Client: The target is a DinB-like domain-containing protein from unclassified Gemmatimonadota.

Target sequence: MTIARNRITRELPPQITECLDLLDEAQIWWRPNDGSNAVGNLVIHLCGATRHFLGRGVGGSDYVRDRDGEFAERGPIPTSALRTLLGGTVAEADRVIAALTPERLLEPVRGIDAPMTVLQCLMRMSHHWAYHTGQIVFVTKLLREGSVSDLFRRTMVK

Starting minibinder: GVELTPEFKEVLALFANYNMNMDEEDDDEEDFEFMAEMLDFANYILDEGTEEDAEEFMKKFRAFMQ

This is the structural model for those sequences.
Amino acid sequence: MTIARNRITRELPPQITECLDLLDEAQIWWRPNDGSNAVGNLVIHLCGATRHFLGRGVGGSDYVRDRDGEFAERGPIPTSALRTLLGGTVAEADRVIAALTPERLLEPVRGIDAPMTVLQCLMRMSHHWAYHTGQIVFVTKLLREGSVSDLFRRTMVK
Amino acid sequence: GVELTPEFKEVLALFANYNMNMDEEDDDEEDFEFMAEMLDFANYILDEGTEEDAEEFMKKFRAFMQ
Repeated sequence: MTIARNRITRELPPQITECLDLLDEAQIWWRPNDGSNAVGNLVIHLCGATRHFLGRGVGGSDYVRDRDGEFAERGPIPTSALRTLLGGTVAEADRVIAALTPERLLEPVRGIDAPMTVLQCLMRMSHHWAYHTGQIVFVTKLLREGSVSDLFRRTMVK
Repeated sequence: GVELTPEFKEVLALFANYNMNMDEEDDDEEDFEFMAEMLDFANYILDEGTEEDAEEFMKKFRAFMQ
């Protein structure tokens, strides 16, 4: 419980906000091809998943997720709006996790139709956050390295 | 970090493109696990890695692509 909460609310979100600070809006929404995810998509997706599984599933909120919309988004969306979404998502996740008792961890997730315990949900979300944060960080490093950024854009042709 | 040779830059660009096209729900679980491990390795190499690490990355990713 403490490890998952630390990852989702303290360790990983600052890495994402740093990436958003380093990229301009065009870079946030740049994609190699029509099937690819942009950084903006990954931020929206991570927030949608967290609000669905933790906010609604564990915490009982009324959030209705549009997963297809997370990946279909093309911007432009102001970077400040992405920061606000991320901050609100993290704050909700923190409140939901902080309210959990040891007994609740072993109980089923109730707010969504998912065959998992609250503990399993937390562990999956912790892994999900780590993976997508890693994607955002890696692509940000490449987009900021000019000579690799140009090659990245040209070599993604198929 | 390691010096980015032209060869390594090219491999990194291909890897990044492949990684950004993956969907955790649609891709094969084994391929997804490999790519997740390679992503962690790529981030490590860019921050702290050596030329030997970069050579290992390129070898592994090229083998995966074959």

Consultant: All structures and binding effects here are computed rather than measured, reflecting how a prediction model judges the interface.

Client: The first round makes the binder substitutions Asn21Val, Phe32Tyr and Asn43Met. What happens?

Consultant: The variant is predicted to bind more weakly, so the starting design remains the parent. Val21 loses the hydrogen bond to the target's Ser36. Met43, in helix 2, packs against the target but gives up hydrogen bonds to its Gly134 backbone and Lys141. Tyr32 adds contact with target His127, and the pose shifts. The lost polar anchors may outweigh the added packing.

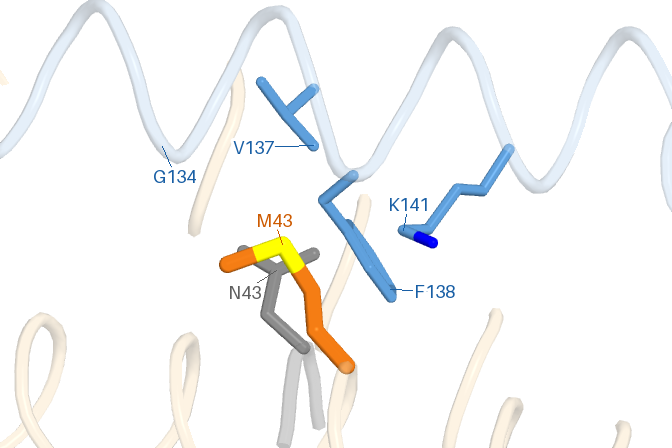
Asn43Met near target Gly134, Val137, Phe138 and Lys141, with the old side chain gray, the new one orange and target residues blue. In every panel, a dashed line is a polar contact in that particular model; the discussion ignores those that don't recur across predictions.

Client: What about Leu12Ala, Glu25Met and Ala42Gln?

Consultant: Predicted binding is much weaker, with no reliable placement of the binder. In the parent, Leu12 and Ala42 rest on the target's Phe138, while Glu25 in the loop forms a salt bridge with its Arg67. Shrinking one nonpolar contact, making another polar and removing a charge could each hurt.

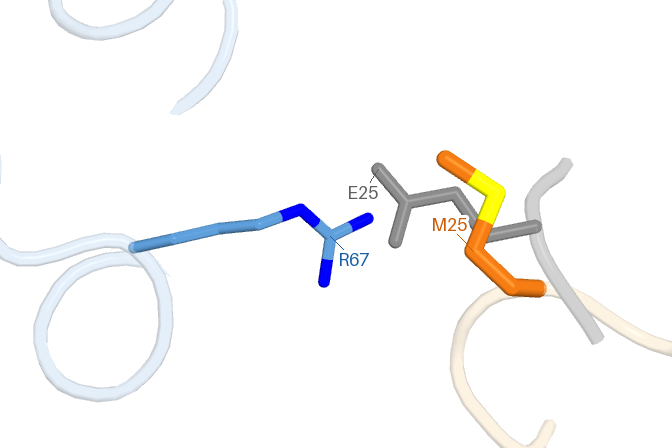
Glu25Met, laid onto the parent's pose, near target Arg67.

Client: And Leu4Val, Phe32Glu and Leu39Pro?

Consultant: This too is predicted to bind far more weakly, without a dependable pose. Leu4 only grazes the target, but Phe32 lies against its Tyr131, and Leu39 against its Tyr131, Gly134, Gln135 and Phe138. Proline probably disrupts helix 2, and glutamate is a poor partner for an aromatic face.

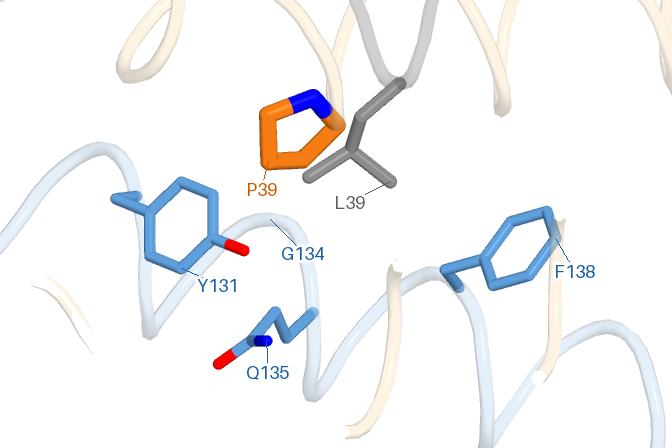
Leu39Pro near target Tyr131, Gly134, Gln135 and Phe138.

Client: How do Asn19Ser, Glu24Pro and Phe32Leu fare?

Consultant: They are predicted to bind more tightly, and this becomes the parent. Pro24 trades a hydrogen bond to target His45 for packing against target His128, Tyr131 and His132, while the binder's Asp23 takes over His45. Ser19 bonds to target Gln135 through its backbone, and Leu32 stays on Tyr131. Proline may stiffen the loop and suit those rings, though no substitution is isolated.

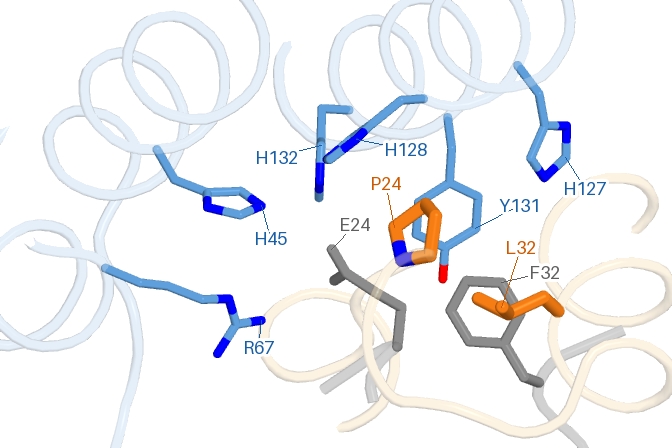
Glu24Pro and Phe32Leu with target His45, Arg67, His127, His128, Tyr131 and His132.

Client: What do Leu4Val, Lys9Arg and Met22Phe do?

Consultant: Predicted binding is about the same, and the parent stays. Phe22 keeps methionine's packing on target Tyr131 and its backbone hydrogen bond to target Gln135. Arg9 drops lysine's contacts with target Ser147 and Leu151, and Val4 makes no lasting contact, suggesting that this end of the binder contributes little.

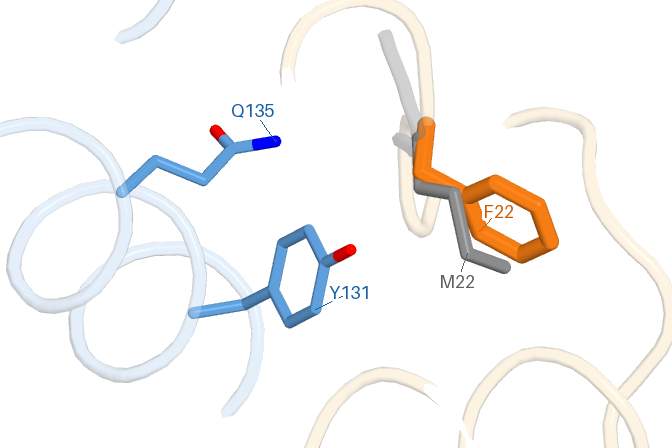
Met22Phe beside target Tyr131 and Gln135.

Client: Suppose the round is Met22Lys, Leu32Tyr and Asn43His.

Consultant: Then the design is predicted to bind more weakly. Lys22 keeps methionine's contacts, Tyr32 adds a hydrogen bond to the target's His127 backbone, and His43 still bonds to its Gly134 and Lys141, though the binder's backbone bond to Lys141 goes. Such modest changes don't readily explain the decline.

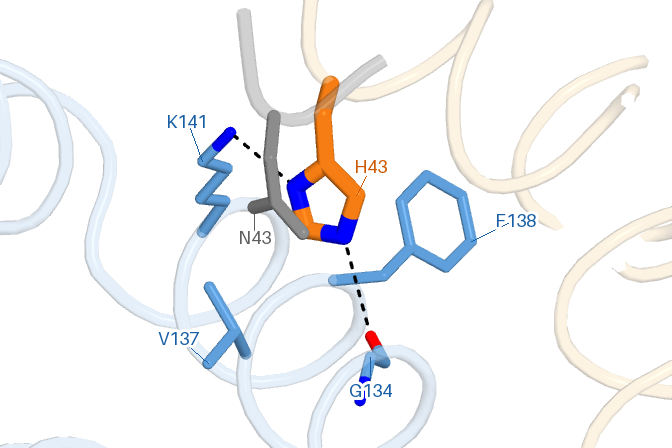
Asn43His near target Gly134, Val137, Phe138 and Lys141.

Client: What about Ala13Ile, Leu14Ile and Tyr18Lys, all in helix 1?

Consultant: The prediction is tighter binding, so all three carry forward. Ile13 only brushes the target's Pro32 and Leu142, and positions 14 and 18 have no consistent contact before or after. The benefit may be indirect: the binder's Met20 gains packing on target Asn37 and Val39, and Asp23 on target His132, although some other contacts fade.

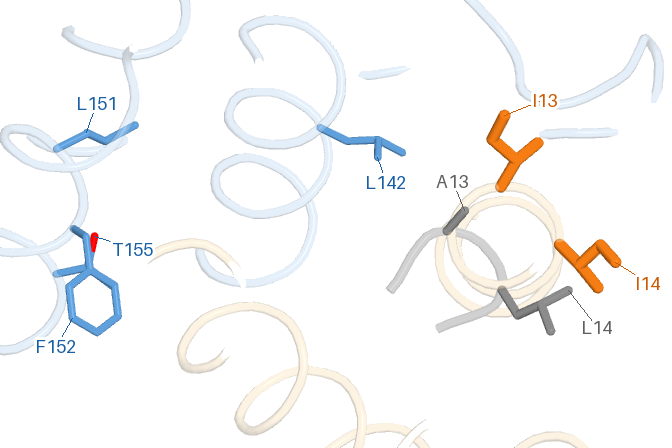
Ala13Ile and Leu14Ile with target Leu142, Leu151, Phe152 and Thr155.

Client: And Ala16Phe, Ala36Met and Tyr44Met?

Consultant: That variant is predicted to bind more weakly. Phe16 extends alanine's contacts to the target's Val139 and Phe152, Met36 adds its His127, and position 44 stays clear. However, the binder's Leu12 loses target Leu142, and Met20 loses target Ala38 and Val39. The extra bulk may push neighbouring side chains out of place.

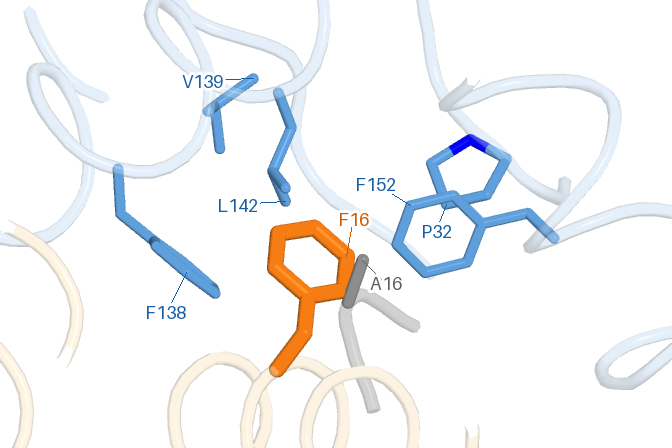
Ala16Phe among target Pro32, Phe138, Val139, Leu142 and Phe152.

Client: How about Asn21Asp, Glu25Asp and Asp47Glu?

Consultant: Modelled binding is far weaker. Asp21 loses hydrogen bonds to the target's Gly35 and Asn37 backbone. Glu25 had reached target Phe53, Arg65 and Arg67, but the shorter Asp25 pairs with Arg124 instead, in a shifted pose. Glu47 keeps the salt bridge to target Lys141. Reach seems to matter at position 25, as well as charge.

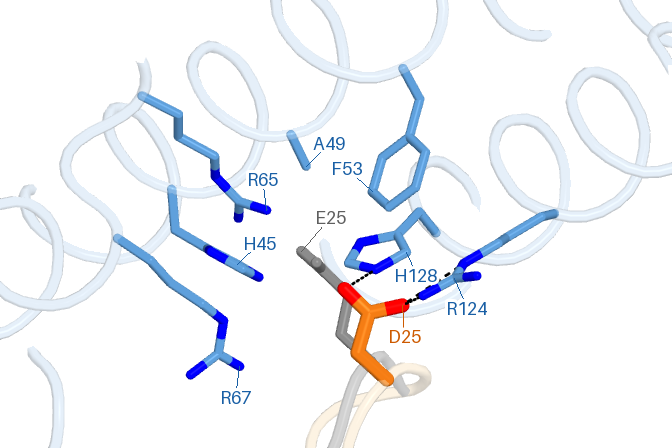
Glu25Asp with target residues including Phe53, Arg65, Arg67, Arg124 and His128.

Client: What comes of Asn17Gln, Glu25Asn, Leu46Gln and Asp47Val?

Consultant: They are predicted to bind much more weakly, and no trustworthy pose emerges. The parent's Asn17 hydrogen-bonds to target Asn33 and Ser36, and Leu46 covers target Phe138 and Lys141. Neutral residues at 25 and 47 cannot form the salt bridges to the target's arginines and Lys141. Several losses probably combine.

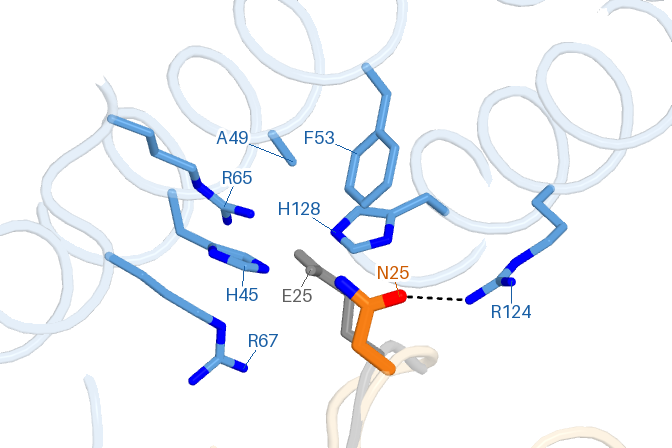
Glu25Asn near target Phe53, Arg65, Arg67 and His128.

Client: And a round of Asp23Tyr, Tyr44Ile and Asp47Glu?

Consultant: Expect far weaker binding. Asp23 hydrogen-bonds to the target's His45, His128 and His132 and forms a salt bridge with its Arg67. Tyr23 abandons these for target Asn37 and Phe71. Glu47 loses target Lys141 this time, while position 44 remains away from the interface. A compact carboxylate appears well suited to the histidine cluster.

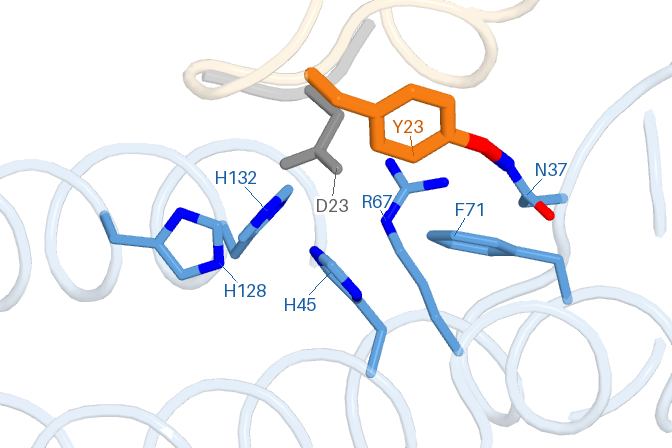
Asp23Tyr with target Asn37, His45, Arg67, Phe71, His128 and His132.

Client: What about Leu4Ile, Leu12Tyr and Leu39Val?

Consultant: This design is predicted to bind much more weakly. Tyr12 keeps leucine's partners, and Ile4 moves from target Glu145 to Phe152 and Met156. Val39 retains target Phe138 but no longer reaches Gly134 or Gln135, and the binder's Asn43 loses hydrogen bonds to the target backbone. Valine, shorter and less helix-friendly, may seat helix 2 poorly.

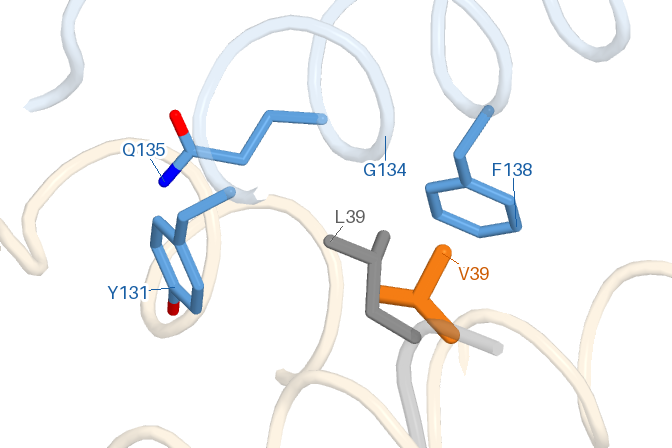
Leu39Val near target Tyr131, Gly134, Gln135 and Phe138.

Client: How do Ile13Glu, Ala42Thr and Tyr44Phe compare?

Consultant: Binding is predicted to weaken sharply. Glu13 loses isoleucine's light contact, Thr42 still meets target Phe138, and Phe44 gains target Met156. Elsewhere the binder's Met20 loses target Asn37 and Gln135. These local changes don't clearly account for so large a drop.

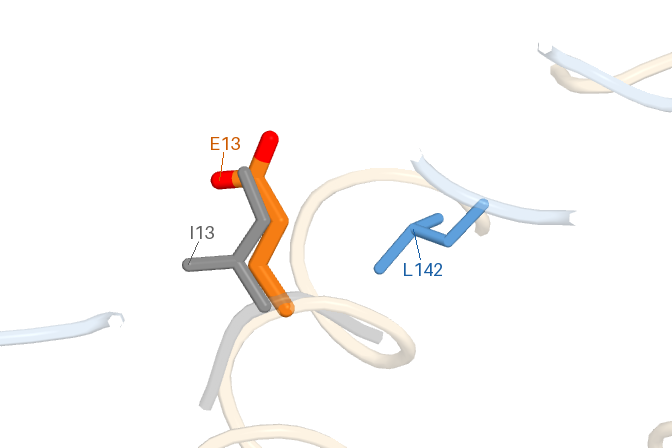
Ile13Glu near target Leu142.

Client: And Ile13Ala, Ile14Leu and Pro24Glu, which restore starting residues?

Consultant: They are predicted to bind far more weakly than the parent. Ala13 and Leu14 make no stable contact. Glu24 keeps only target His128, whereas proline also lies against His127 and Tyr131, and the binder's Met22 loses Tyr131 too. This fits proline organising the loop, though the helix 1 reversions may contribute.

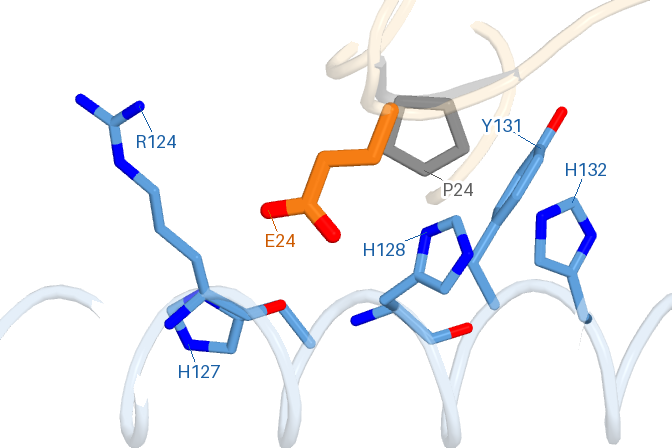
Pro24Glu with target Arg124, His127, His128, Tyr131 and His132.

Client: What about Asp31Glu, Asp40Gly, Thr50Asp and Phe64Tyr?

Consultant: The variant is predicted to bind more tightly and becomes the parent. Positions 31 and 40 are in helix 2, 50 in a loop and 64 in helix 3. None consistently touches the target before or after, so contacts don't explain the gain. An effect on the binder's own fold is possible.

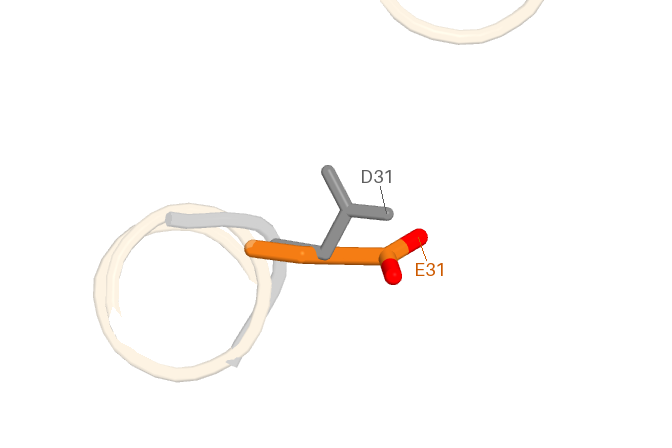
Asp31Glu, with no target residue close enough to be drawn.

Client: What happens with Asn21Val, Glu25Gln and Leu32Gln?

Consultant: Much weaker binding is predicted. Val21 merely rests on target Ser36, giving up hydrogen bonds to target Gly35 and Asn37. Gln32 still meets target Tyr131. Gln25 has glutamate's length but no charge, and only skims the target's Arg65 and Arg67, suggesting that length alone is insufficient.

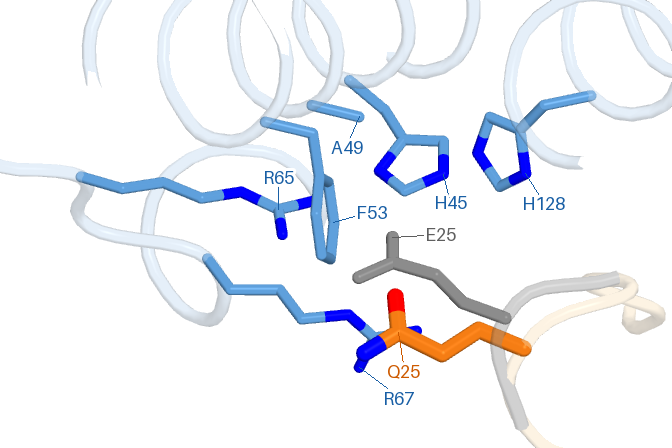
Glu25Gln near target Phe53, Arg65, Arg67 and His128.

Client: And Phe15Met, Asn21Asp, Met22Phe and Asn43Ala?

Consultant: The design is predicted to bind far more weakly, and its pose is uncertain. Met15 removes a ring that lies on target Phe138. Asp21 lacks asparagine's side-chain hydrogen-bond donor, and Ala43 has no polar side chain for target Gly134 or Lys141. Met22Phe appeared in an earlier neutral round, making it a less likely cause.

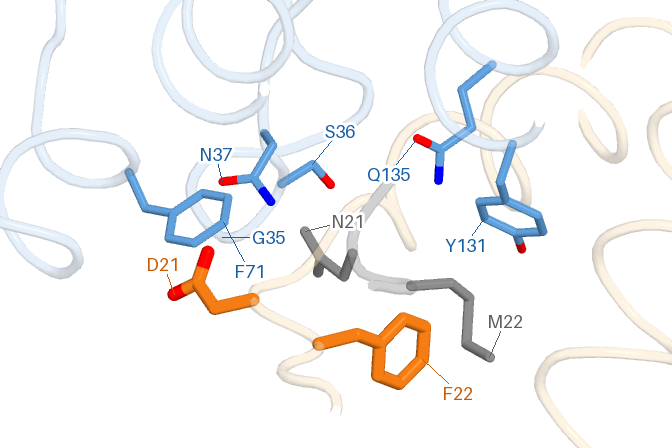
Met22Phe and Asn21Asp, laid onto the parent's pose, near target Gly35, Ser36, Asn37, Phe71, Tyr131 and Gln135.

Client: How about Met20Asn, Asp23Trp and Glu25Leu?

Consultant: Predicted binding falls steeply. Met20, near the end of helix 1, fills a pocket including the target's Ala38, Val39, Leu42 and Val139, whereas Asn20 only hydrogen-bonds to its Asn37. Trp23 and Leu25 pack against the target but lose the histidine hydrogen bonds and arginine salt bridges. The pattern looks inverted: polar in a greasy pocket, greasy at a charged site.

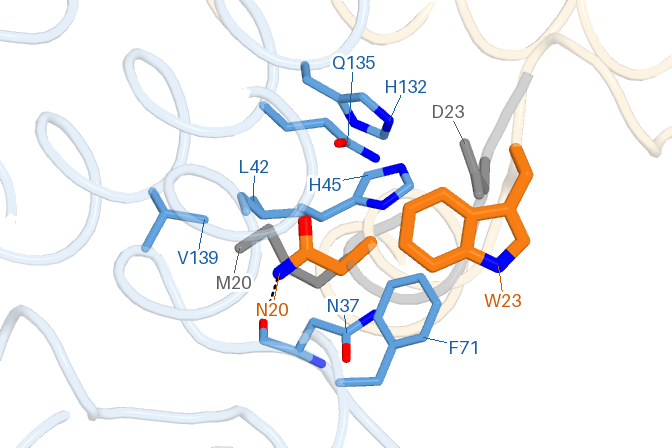
Met20Asn and Asp23Trp with target residues including Asn37, Leu42, His45, His132 and Val139.

Client: And Ala16Leu, Glu25Ser and Glu48Gln?

Consultant: These are predicted to bind much more weakly. Ser25 and Gln48 give up salt bridges to the target's Arg65 and Arg67, and its Arg153, respectively. Leu16 adds target Trp30 and Pro32, but the binder's Leu12 and Met20 lose packing, as they do with Phe16. Crowding and lost charge may both contribute.

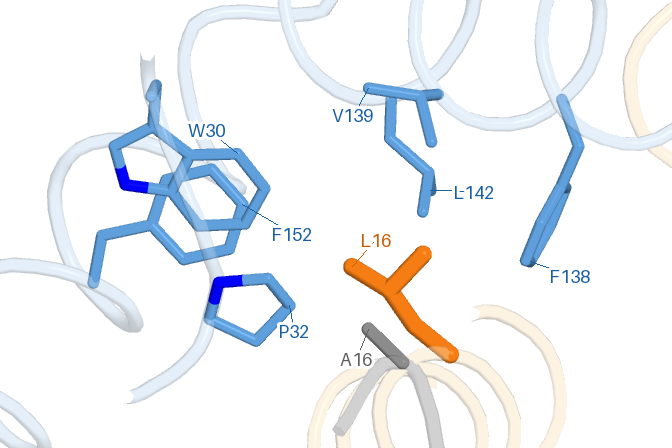
Ala16Leu among target Trp30, Pro32, Phe138, Val139, Leu142 and Phe152.

Client: Which design comes out best overall?

Consultant: The latest parent, which is predicted to bind far more tightly than the start, with a confidently modelled interface. It carries Asn19Ser, Glu24Pro and Phe32Leu; Ala13Ile, Leu14Ile and Tyr18Lys; and Asp31Glu, Asp40Gly, Thr50Asp and Phe64Tyr.

Its sequence: GVELTPEFKEVLIIFANKSMNMDPEDDDEEELEFMAEMLGFANYILDEGDEEDAEEFMKKFRAYMQ

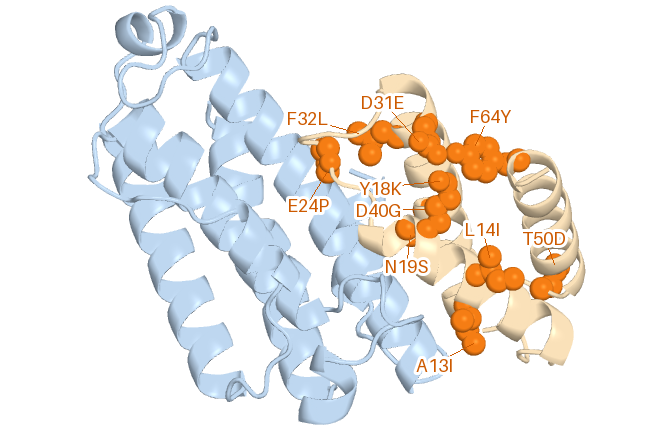
The whole final complex, target pale blue and binder pale orange, with side chains that differ from the start as orange spheres.

Client: So what does this target want from a binder?

Consultant: The predictions favor nonpolar cover for the target's Phe138 from binder Leu12, Phe15, Leu39 and Leu46, with small alanines at 16 and 42. Binder Met20 fills the pocket by target Val39 and Leu42, while Met22, Pro24 and Leu32 lie against target Tyr131.

They also favor precisely placed acids: binder Asp23 at the target's histidine cluster, Glu25 at its Arg65 and Arg67, Asp47 at its Lys141 and Glu48 at its Arg153. Binder asparagines supply hydrogen bonds, 17 and 21 to the target's loop from Asn33 to Asn37, and 43 to its Gly134 and Lys141.

Substitutions come in groups, so individual preferences remain inferences. Still, the predictions favor avoiding bulk at 16 or 23, a small polar residue at 20, proline or valine at 39, and any shortening or neutralising of Glu25. Extra packing is a poor reason to give up these polar anchors.